The target is ubiquitinyl hydrolase 1, possibly just one domain of it, and the binder is a nanobody. The site combines a strand and its adjoining loop with neighbouring helices, offering exposed backbone, hydrophobic patches and several charged side chains.

Target sequence: MPHWECAIEGDTDRFDRVEDLIIHQATEHERIECQVCGTVLPDGYFAIRHAFDEHSRAEYVRAYDATSDEVRRREKIKEAIEDEADINEVIDRLEGNGPRA

Starting nanobody: EVQLVESGGGVVQPGGSLRLSCAASGFAVEDAIMYWYRQAAGIERELIASINVLGETNYADSVKGRFTISRDNSENTMYLQMNSLRAEDTGLYYCVKNPQNKGPFVRVSAPYHWGQGTLVTVSS

Predicted starting complex, target first:
Amino acid sequence: MPHWECAIEGDTDRFDRVEDLIIHQATEHERIECQVCGTVLPDGYFAIRHAFDEHSRAEYVRAYDATSDEVRRREKIKEAIEDEADINEVIDRLEGNGPRA
Amino acid sequence: EVQLVESGGGVVQPGGSLRLSCAASGFAVEDAIMYWYRQAAGIERELIASINVLGETNYADSVKGRFTISRDNSENTMYLQMNSLRAEDTGLYYCVKNPQNKGPFVRVSAPYHWGQGTLVTVSS
Repeated sequence: MPHWECAIEGDTDRFDRVEDLIIHQATEHERIECQVCGTVLPDGYFAIRHAFDEHSRAEYVRAYDATSDEVRRREKIKEAIEDEADINEVIDRLEGNGPRA
Repeated sequence: EVQLVESGGGVVQPGGSLRLSCAASGFAVEDAIMYWYRQAAGIERELIASINVLGETNYADSVKGRFTISRDNSENTMYLQMNSLRAEDTGLYYCVKNPQNKGPFVRVSAPYHWGQGTLVTVSS
């Protein structure tokens, strides 16, 4: 049963595989600007990864006007994705400009 | 509610200087990415300077070395120091704030916030 939900702008699309979720987020939604530094990124997992890998939690809280609970929830989502995802598959599919059958 | 009020525009001779101010309310200037845009008559708006949350600045090539963006966090105000002004710097200058966004999975389509603009005229 699908257990991953897109959630971008109320999008309720669901996915069995987390790799399909990440690809959907990156390709079916507008790119976003990091609220800390202004780097333009795919929305979803890649935006969360950038925020936590490149910036402190204090910078995230300031720029995103986020509560501690919101930060923890997003960090847990990042960790859950990384625990399940084959990120190399995702990168290959995005760089190949389409899905791998 | 986000509000941005520009001031400091006026008429100045070529080679002169002006300092533009952008008084902000509804957010702390140090917690946002902020920009100066300008628009000459009949031309699209041009991004000329930005400052991000880290304090890193970027400038259009046309103003590098002449313009300096800065902020005063205690006054919640952003500035544009404009030196060595040229006729081509004439235009309406806008203070702009990036969209408020709670991050991925929440909201991504918020609009940029624009001030009303302050007019700079560089005339001989």

All structures and binding outcomes here are computed, not measured. Numbering runs sequentially along each chain, without an antibody scheme. Each variant is compared with its parent, the best design up to that point.

## Ile33Val/Val53Met/Leu54Phe

Ile33Val/Val53Met/Leu54Phe is predicted to bind worse. In the parent, Ile33 in CDR1 and Val53 and Leu54 in CDR2 all rest against target Val36. The variant has no reliable pose, but shrinking one side chain while enlarging its neighbours plausibly spoils that fit. The parent stays.

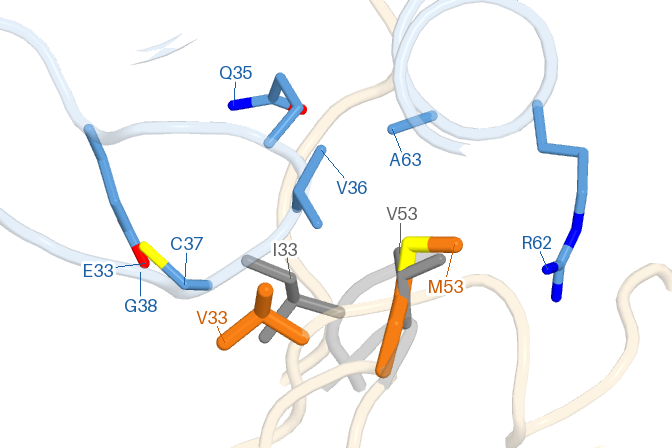
Ile33Val and Val53Met, with old side chains gray, new ones orange and target residues, including Gln35, Val36 and Ala63, blue. Throughout, dashed lines are the polar contacts of just the one model drawn; the discussion ignores those that don't recur across predictions.

## Phe105Met/Arg107Tyr

Phe105Met/Arg107Tyr, in CDR3, comes out ahead in the prediction. Flexible Met105 keeps the packing on target Gly44 and Ile48, trades Gln25 and Ile77 for Ile8, and adds a backbone hydrogen bond to Asp43. Tyr107 lies against target Ile32, where arginine had no consistent partner. Either substitution could account for the gain, which comes despite binder Lys102 losing its salt bridge to target Asp65. Both carry forward.

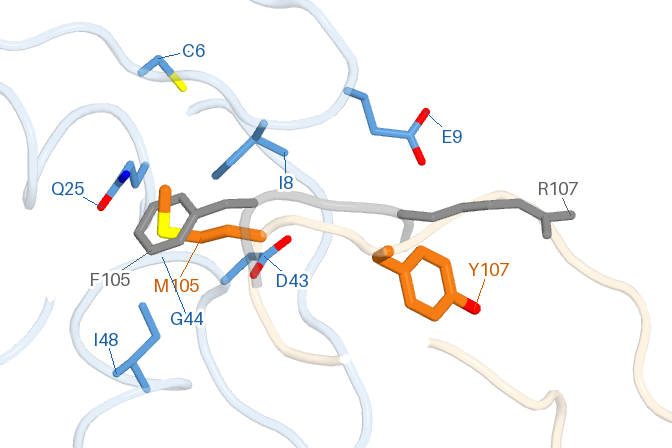
Phe105Met and Arg107Tyr with target Ile8, Asp43, Gly44 and Ile48.

## Leu54His

Leu54His is predicted to be very harmful. The CDR2 leucine sits against target Val36 and Glu59, and with histidine the nanobody cannot be placed confidently. A flat, polar ring is probably a poor replacement for aliphatic packing here, so leucine remains.

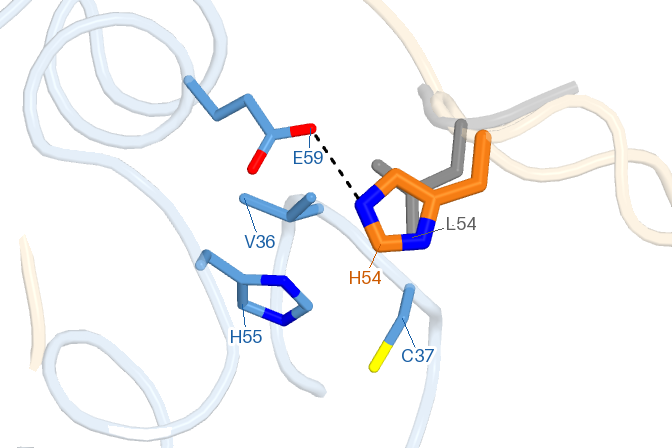
Leu54His beside target Val36, Cys37, His55 and Glu59.

## Asp31Pro/Ile33Leu/Tyr107Ile

Asp31Pro/Ile33Leu/Tyr107Ile falls far behind in the prediction and is dropped. The parent's Asp31 forms a salt bridge with target Arg62, while Ile33 touches target Glu33 and Gln35, and Tyr107 meets target Ile32. Proline removes the charge and constrains CDR1, but without a dependable pose the blame cannot be divided.

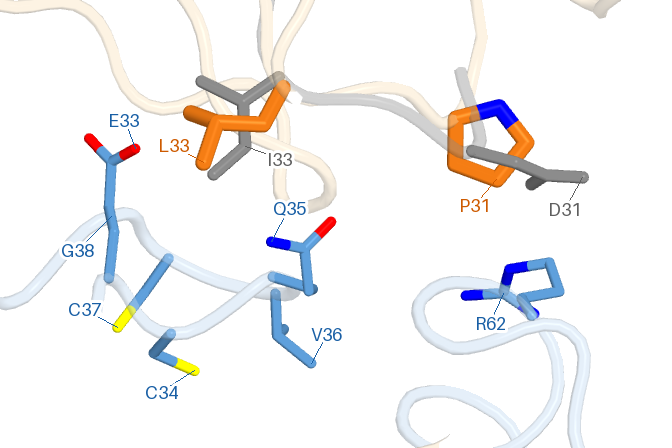
Ile33Leu and Asp31Pro with target Glu33, Gln35 and Arg62.

## Val53Phe/Leu54Val/Gln100Ile

Val53Phe/Leu54Val/Gln100Ile is predicted to diminish binding sharply. In the parent, Val53 pairs backbone to backbone with target Val36, Leu54 packs alongside, and Gln100 in CDR3 hydrogen-bonds to the backbone of target Ala63 and Tyr64. Isoleucine's side chain cannot donate such bonds, and CDR2 may fit poorly too. No convincing complex emerges, and the parent stands.

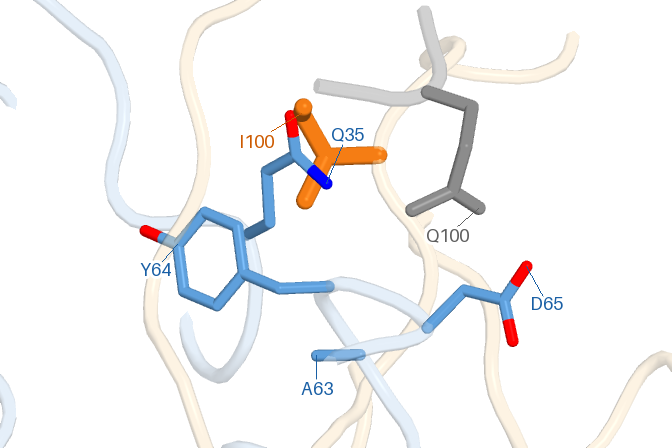
Gln100Ile laid onto the parent's pose, near target Ala63, Tyr64 and Asp65.

## Leu54Gly/Val108Leu/Tyr112Arg

Leu54Gly/Val108Leu/Tyr112Arg is predicted to bind much worse and is set aside. Glycine deletes the side chain covering target Val36, and arginine replaces the CDR3 tyrosine that hydrogen-bonds to target Glu33. Binder Val108 has no lasting contact to lose, making the other substitutions likelier causes, though the variant's placement is uncertain.

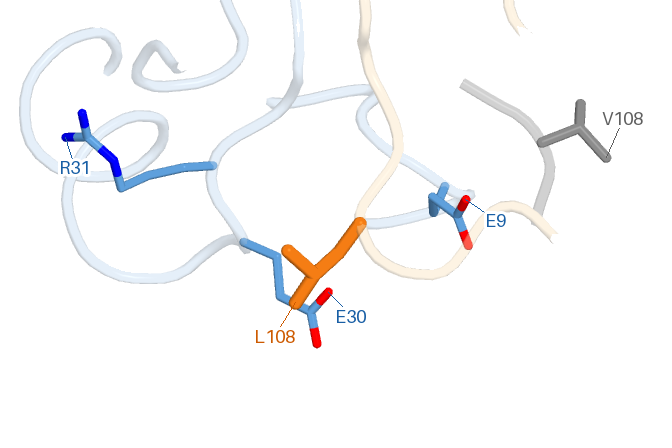
Val108Leu laid onto the parent's pose, with target Glu9, Glu30 and Arg31.

## Lys102Gln/Pro104Glu

Lys102Gln/Pro104Glu, in CDR3, is predicted to be strongly harmful. The parent's Lys102 bonds to the backbone of target Asp65 and pairs with Glu70. Its Pro104 nestles among target Ala47, Ile48, Tyr60 and Tyr64, with a backbone hydrogen bond to Arg74. The variant lacks a trustworthy pose, but losing a salt bridge and burying a carboxylate could both be costly. Neither substitution is kept.

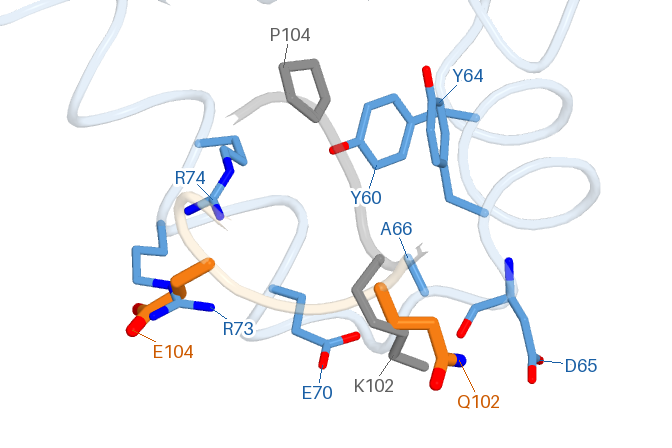
Pro104Glu and Lys102Gln laid onto the parent's pose, with target Tyr64, Asp65, Glu70 and Arg74.

## Asp31Thr/Lys102Trp/Pro104Leu

Asp31Thr/Lys102Trp/Pro104Leu comes out far behind in the prediction. It removes the charges that pair with target Arg62 and Glu70. Leucine keeps binder position 104 hydrophobic but gives up proline's rigidity, which may shape CDR3. The new contacts are unresolved, and the parent is retained.

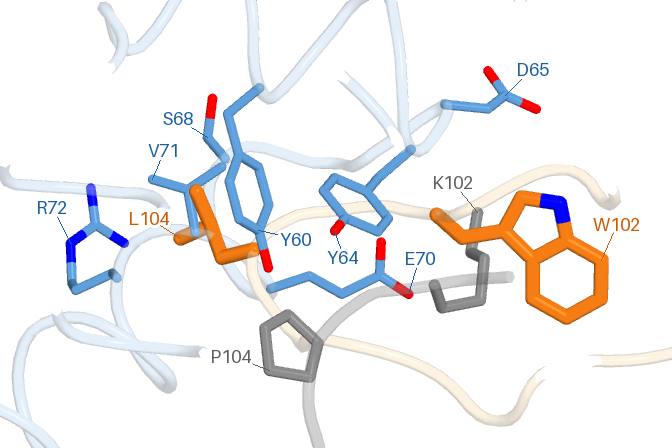
Pro104Leu and Lys102Trp laid onto the parent's pose, with target Tyr60, Tyr64 and Glu70.

## Asp31Lys/Asn52Gln/Val53Ala

Asp31Lys/Asn52Gln/Val53Ala is predicted to diminish binding greatly and goes no further. Lysine brings a like charge toward target Arg62, the longer glutamine may miss asparagine's bond to the target Cys37 backbone, and alanine offers target Val36 less surface. These are inferences from the parent, since the variant has no settled pose.

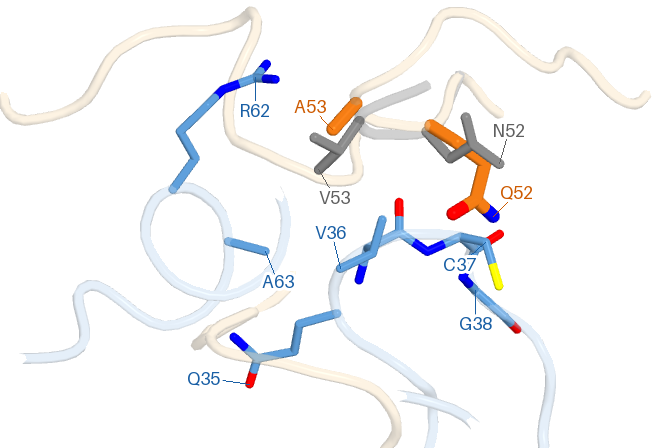
Asn52Gln and Val53Ala laid onto the parent's pose, near target Val36 and Cys37.

## Gln100Lys/Lys102Arg/Val108Pro

Gln100Lys/Lys102Arg/Val108Pro is predicted to boost binding greatly. Lys100 keeps the hydrogen bond to the backbone of target Ala63, loses that to Tyr64 and leans on Asp65. Arg102 preserves lysine's interactions and also packs against target Glu70. Pro108 makes no regular contact, while binder Ile33 gains target Val36 and Met105 gains target Ala7.

Extra positive charge may suit this acidic patch, and proline may stiffen CDR3, but the effects cannot be separated. This variant becomes the parent.

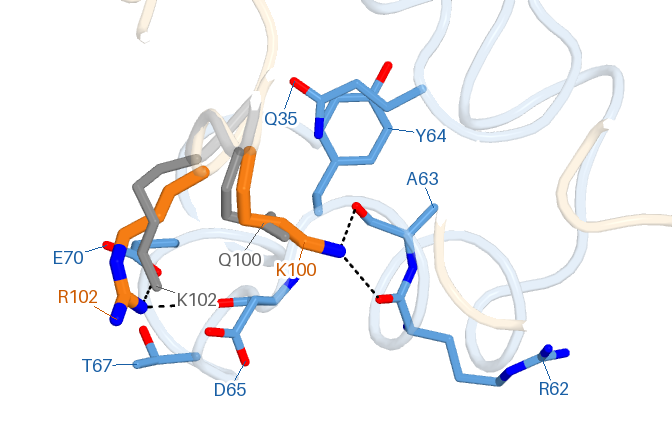
Lys102Arg and Gln100Lys with target Ala63, Asp65 and Glu70.

## Asn101Ile/Pro104Trp

Asn101Ile/Pro104Trp is predicted to bind far worse. The parent's Asn101 uses its backbone to bond to target Gln35, and Pro104 fits against target Ala47, Ile48 and Tyr64. Tryptophan may be too bulky for that space, although no firm pose confirms this and isoleucine could contribute. The parent is unchanged.

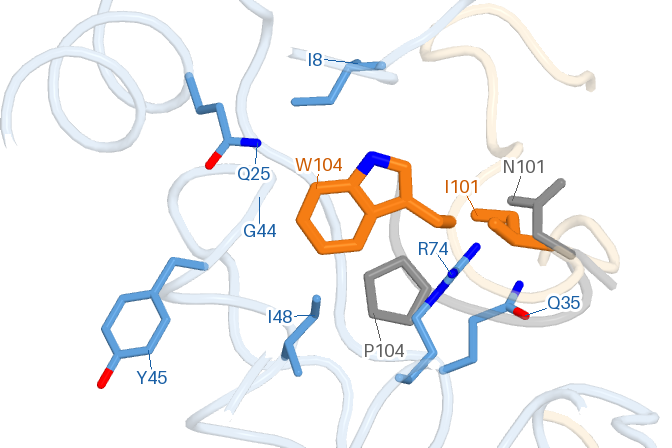
Pro104Trp and Asn101Ile with target Gln35, Ile48 and Arg74.

## Tyr35Phe/Arg102Tyr

Tyr35Phe/Arg102Tyr is predicted to be highly harmful and is discarded. Without the hydroxyl, Phe35 in CDR1 loses the hydrogen bond to target Glu33. Tyr102 only grazes target Tyr64, abandoning the Asp65 backbone bond and Glu70 salt bridge. Binder Asn98 picks up target Glu33, apparently without making up for these losses.

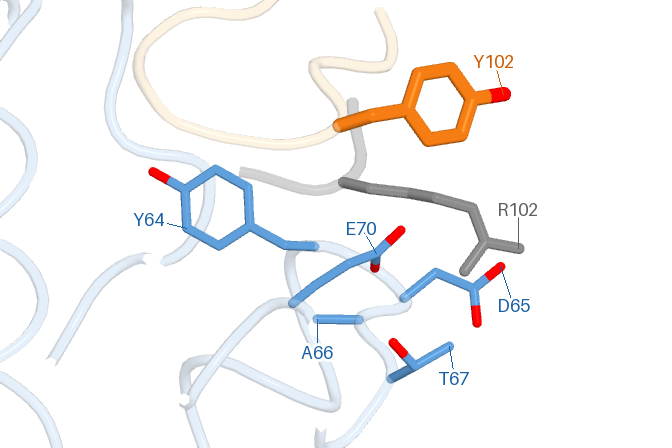
Arg102Tyr with target Tyr64, Asp65 and Glu70.

## Val53Leu/Met105Tyr

Val53Leu/Met105Tyr comes out behind in the prediction. Leu53 holds on to target Val36 and also reaches Arg62 and Ala63. Tyr105 keeps most of methionine's contacts, exchanging target Ala7 for Ile77. Binder Arg102 stops packing on target Glu70, but the contacts do not clearly explain the decline. The parent stays.

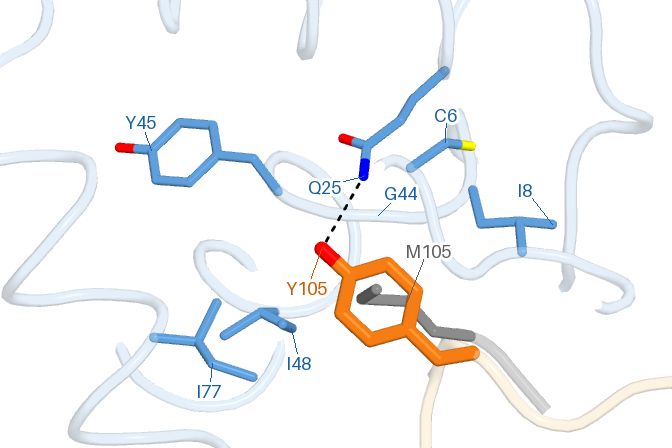
Met105Tyr among target Ile8, Gly44, Ile48 and Ile77.

## Asn101His/Arg102Asn

Asn101His/Arg102Asn is predicted to bind much worse. His101 retains the backbone bond to target Gln35 and adds packing there and on Tyr64. Short, neutral Asn102 still touches target Glu70 but loses the salt bridge and the Asp65 backbone bond, which probably outweighs the added packing. Binder Glu30 also lets go of target Arg62. Neither substitution carries forward.

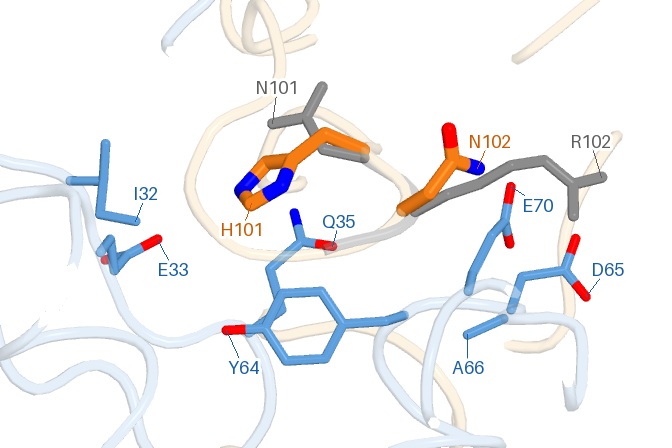
Arg102Asn and Asn101His with target Gln35, Tyr64, Asp65 and Glu70.

## Asp31Asn

Asp31Asn is predicted to be harmless, finishing about level with the parent. The salt bridge to target Arg62 becomes a hydrogen bond with packing, suggesting that a similarly sized neutral partner suffices here. The parent keeps aspartate.

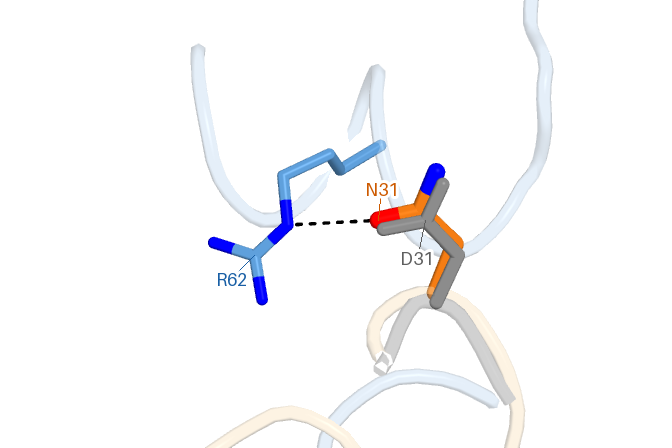
Asp31Asn beside target Arg62.

## Arg102Lys

Arg102Lys is predicted to be helpful. Lysine keeps the bond to the backbone of target Asp65 and the packing on Glu70, while the salt bridge moves from Glu70 to Asp65. That geometry may fit better in this loop, and it suggests that the earlier gain owed more to Lys100 or Pro108 than to arginine. The substitution is kept.

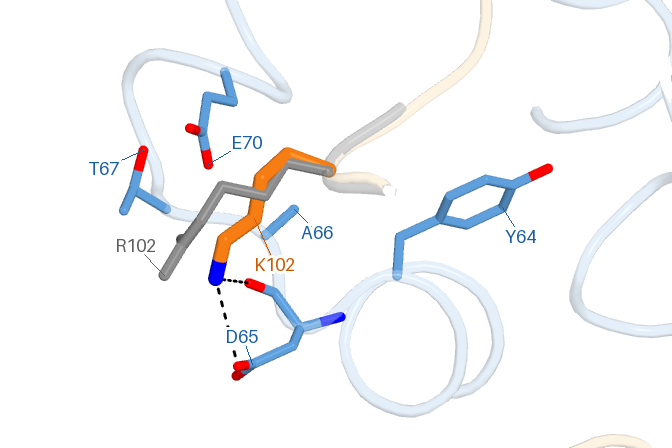
Arg102Lys with target Asp65 and Glu70.

## What the target wants

The best design is the start plus Gln100Lys/Phe105Met/Arg107Tyr/Val108Pro. It has a confidently modelled interface and is predicted to bind far better than the starting nanobody.

Final sequence: EVQLVESGGGVVQPGGSLRLSCAASGFAVEDAIMYWYRQAAGIERELIASINVLGETNYADSVKGRFTISRDNSENTMYLQMNSLRAEDTGLYYCVKNPKNKGPMVYPSAPYHWGQGTLVTVSS

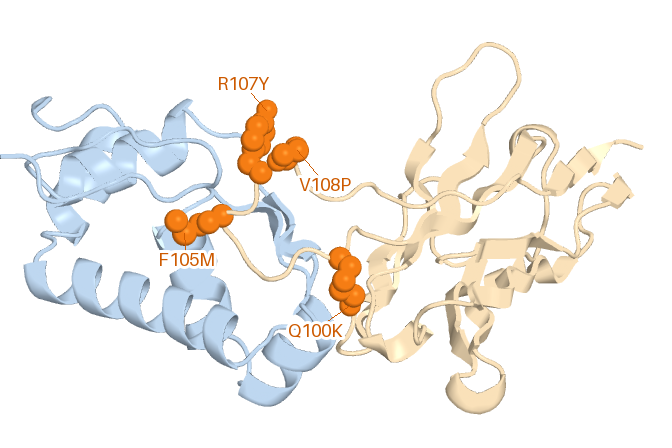
The final complex, with the target pale blue, the binder pale orange and side chains that differ from the start as orange spheres.

In CDR3, the predictions favor positive side chains facing target Asp65 and Glu70, best supplied here by Lys100 and Lys102. They also favor compact Pro104 against the helices and Met105 on the patch around target Ile8, Gly44 and Ile48. Met105, Tyr107, Lys100 and Pro108 each arrive with other substitutions, so their separate contributions are unknown.

In CDR1 and CDR2, the favored arrangement surrounds target Val36 with aliphatic Ile33, Val53 and Leu54, while Asn52 and Val53 hydrogen-bond to the target backbone. Binder Tyr35, together with Tyr112 in CDR3, offers a hydroxyl to target Glu33, and position 31 can meet target Arg62 with aspartate or asparagine.

The clearest thing to avoid is histidine at binder position 54. Every variant that replaces Pro104, neutralizes position 102 or resizes Val53 is also predicted to bind worse, though always alongside other substitutions.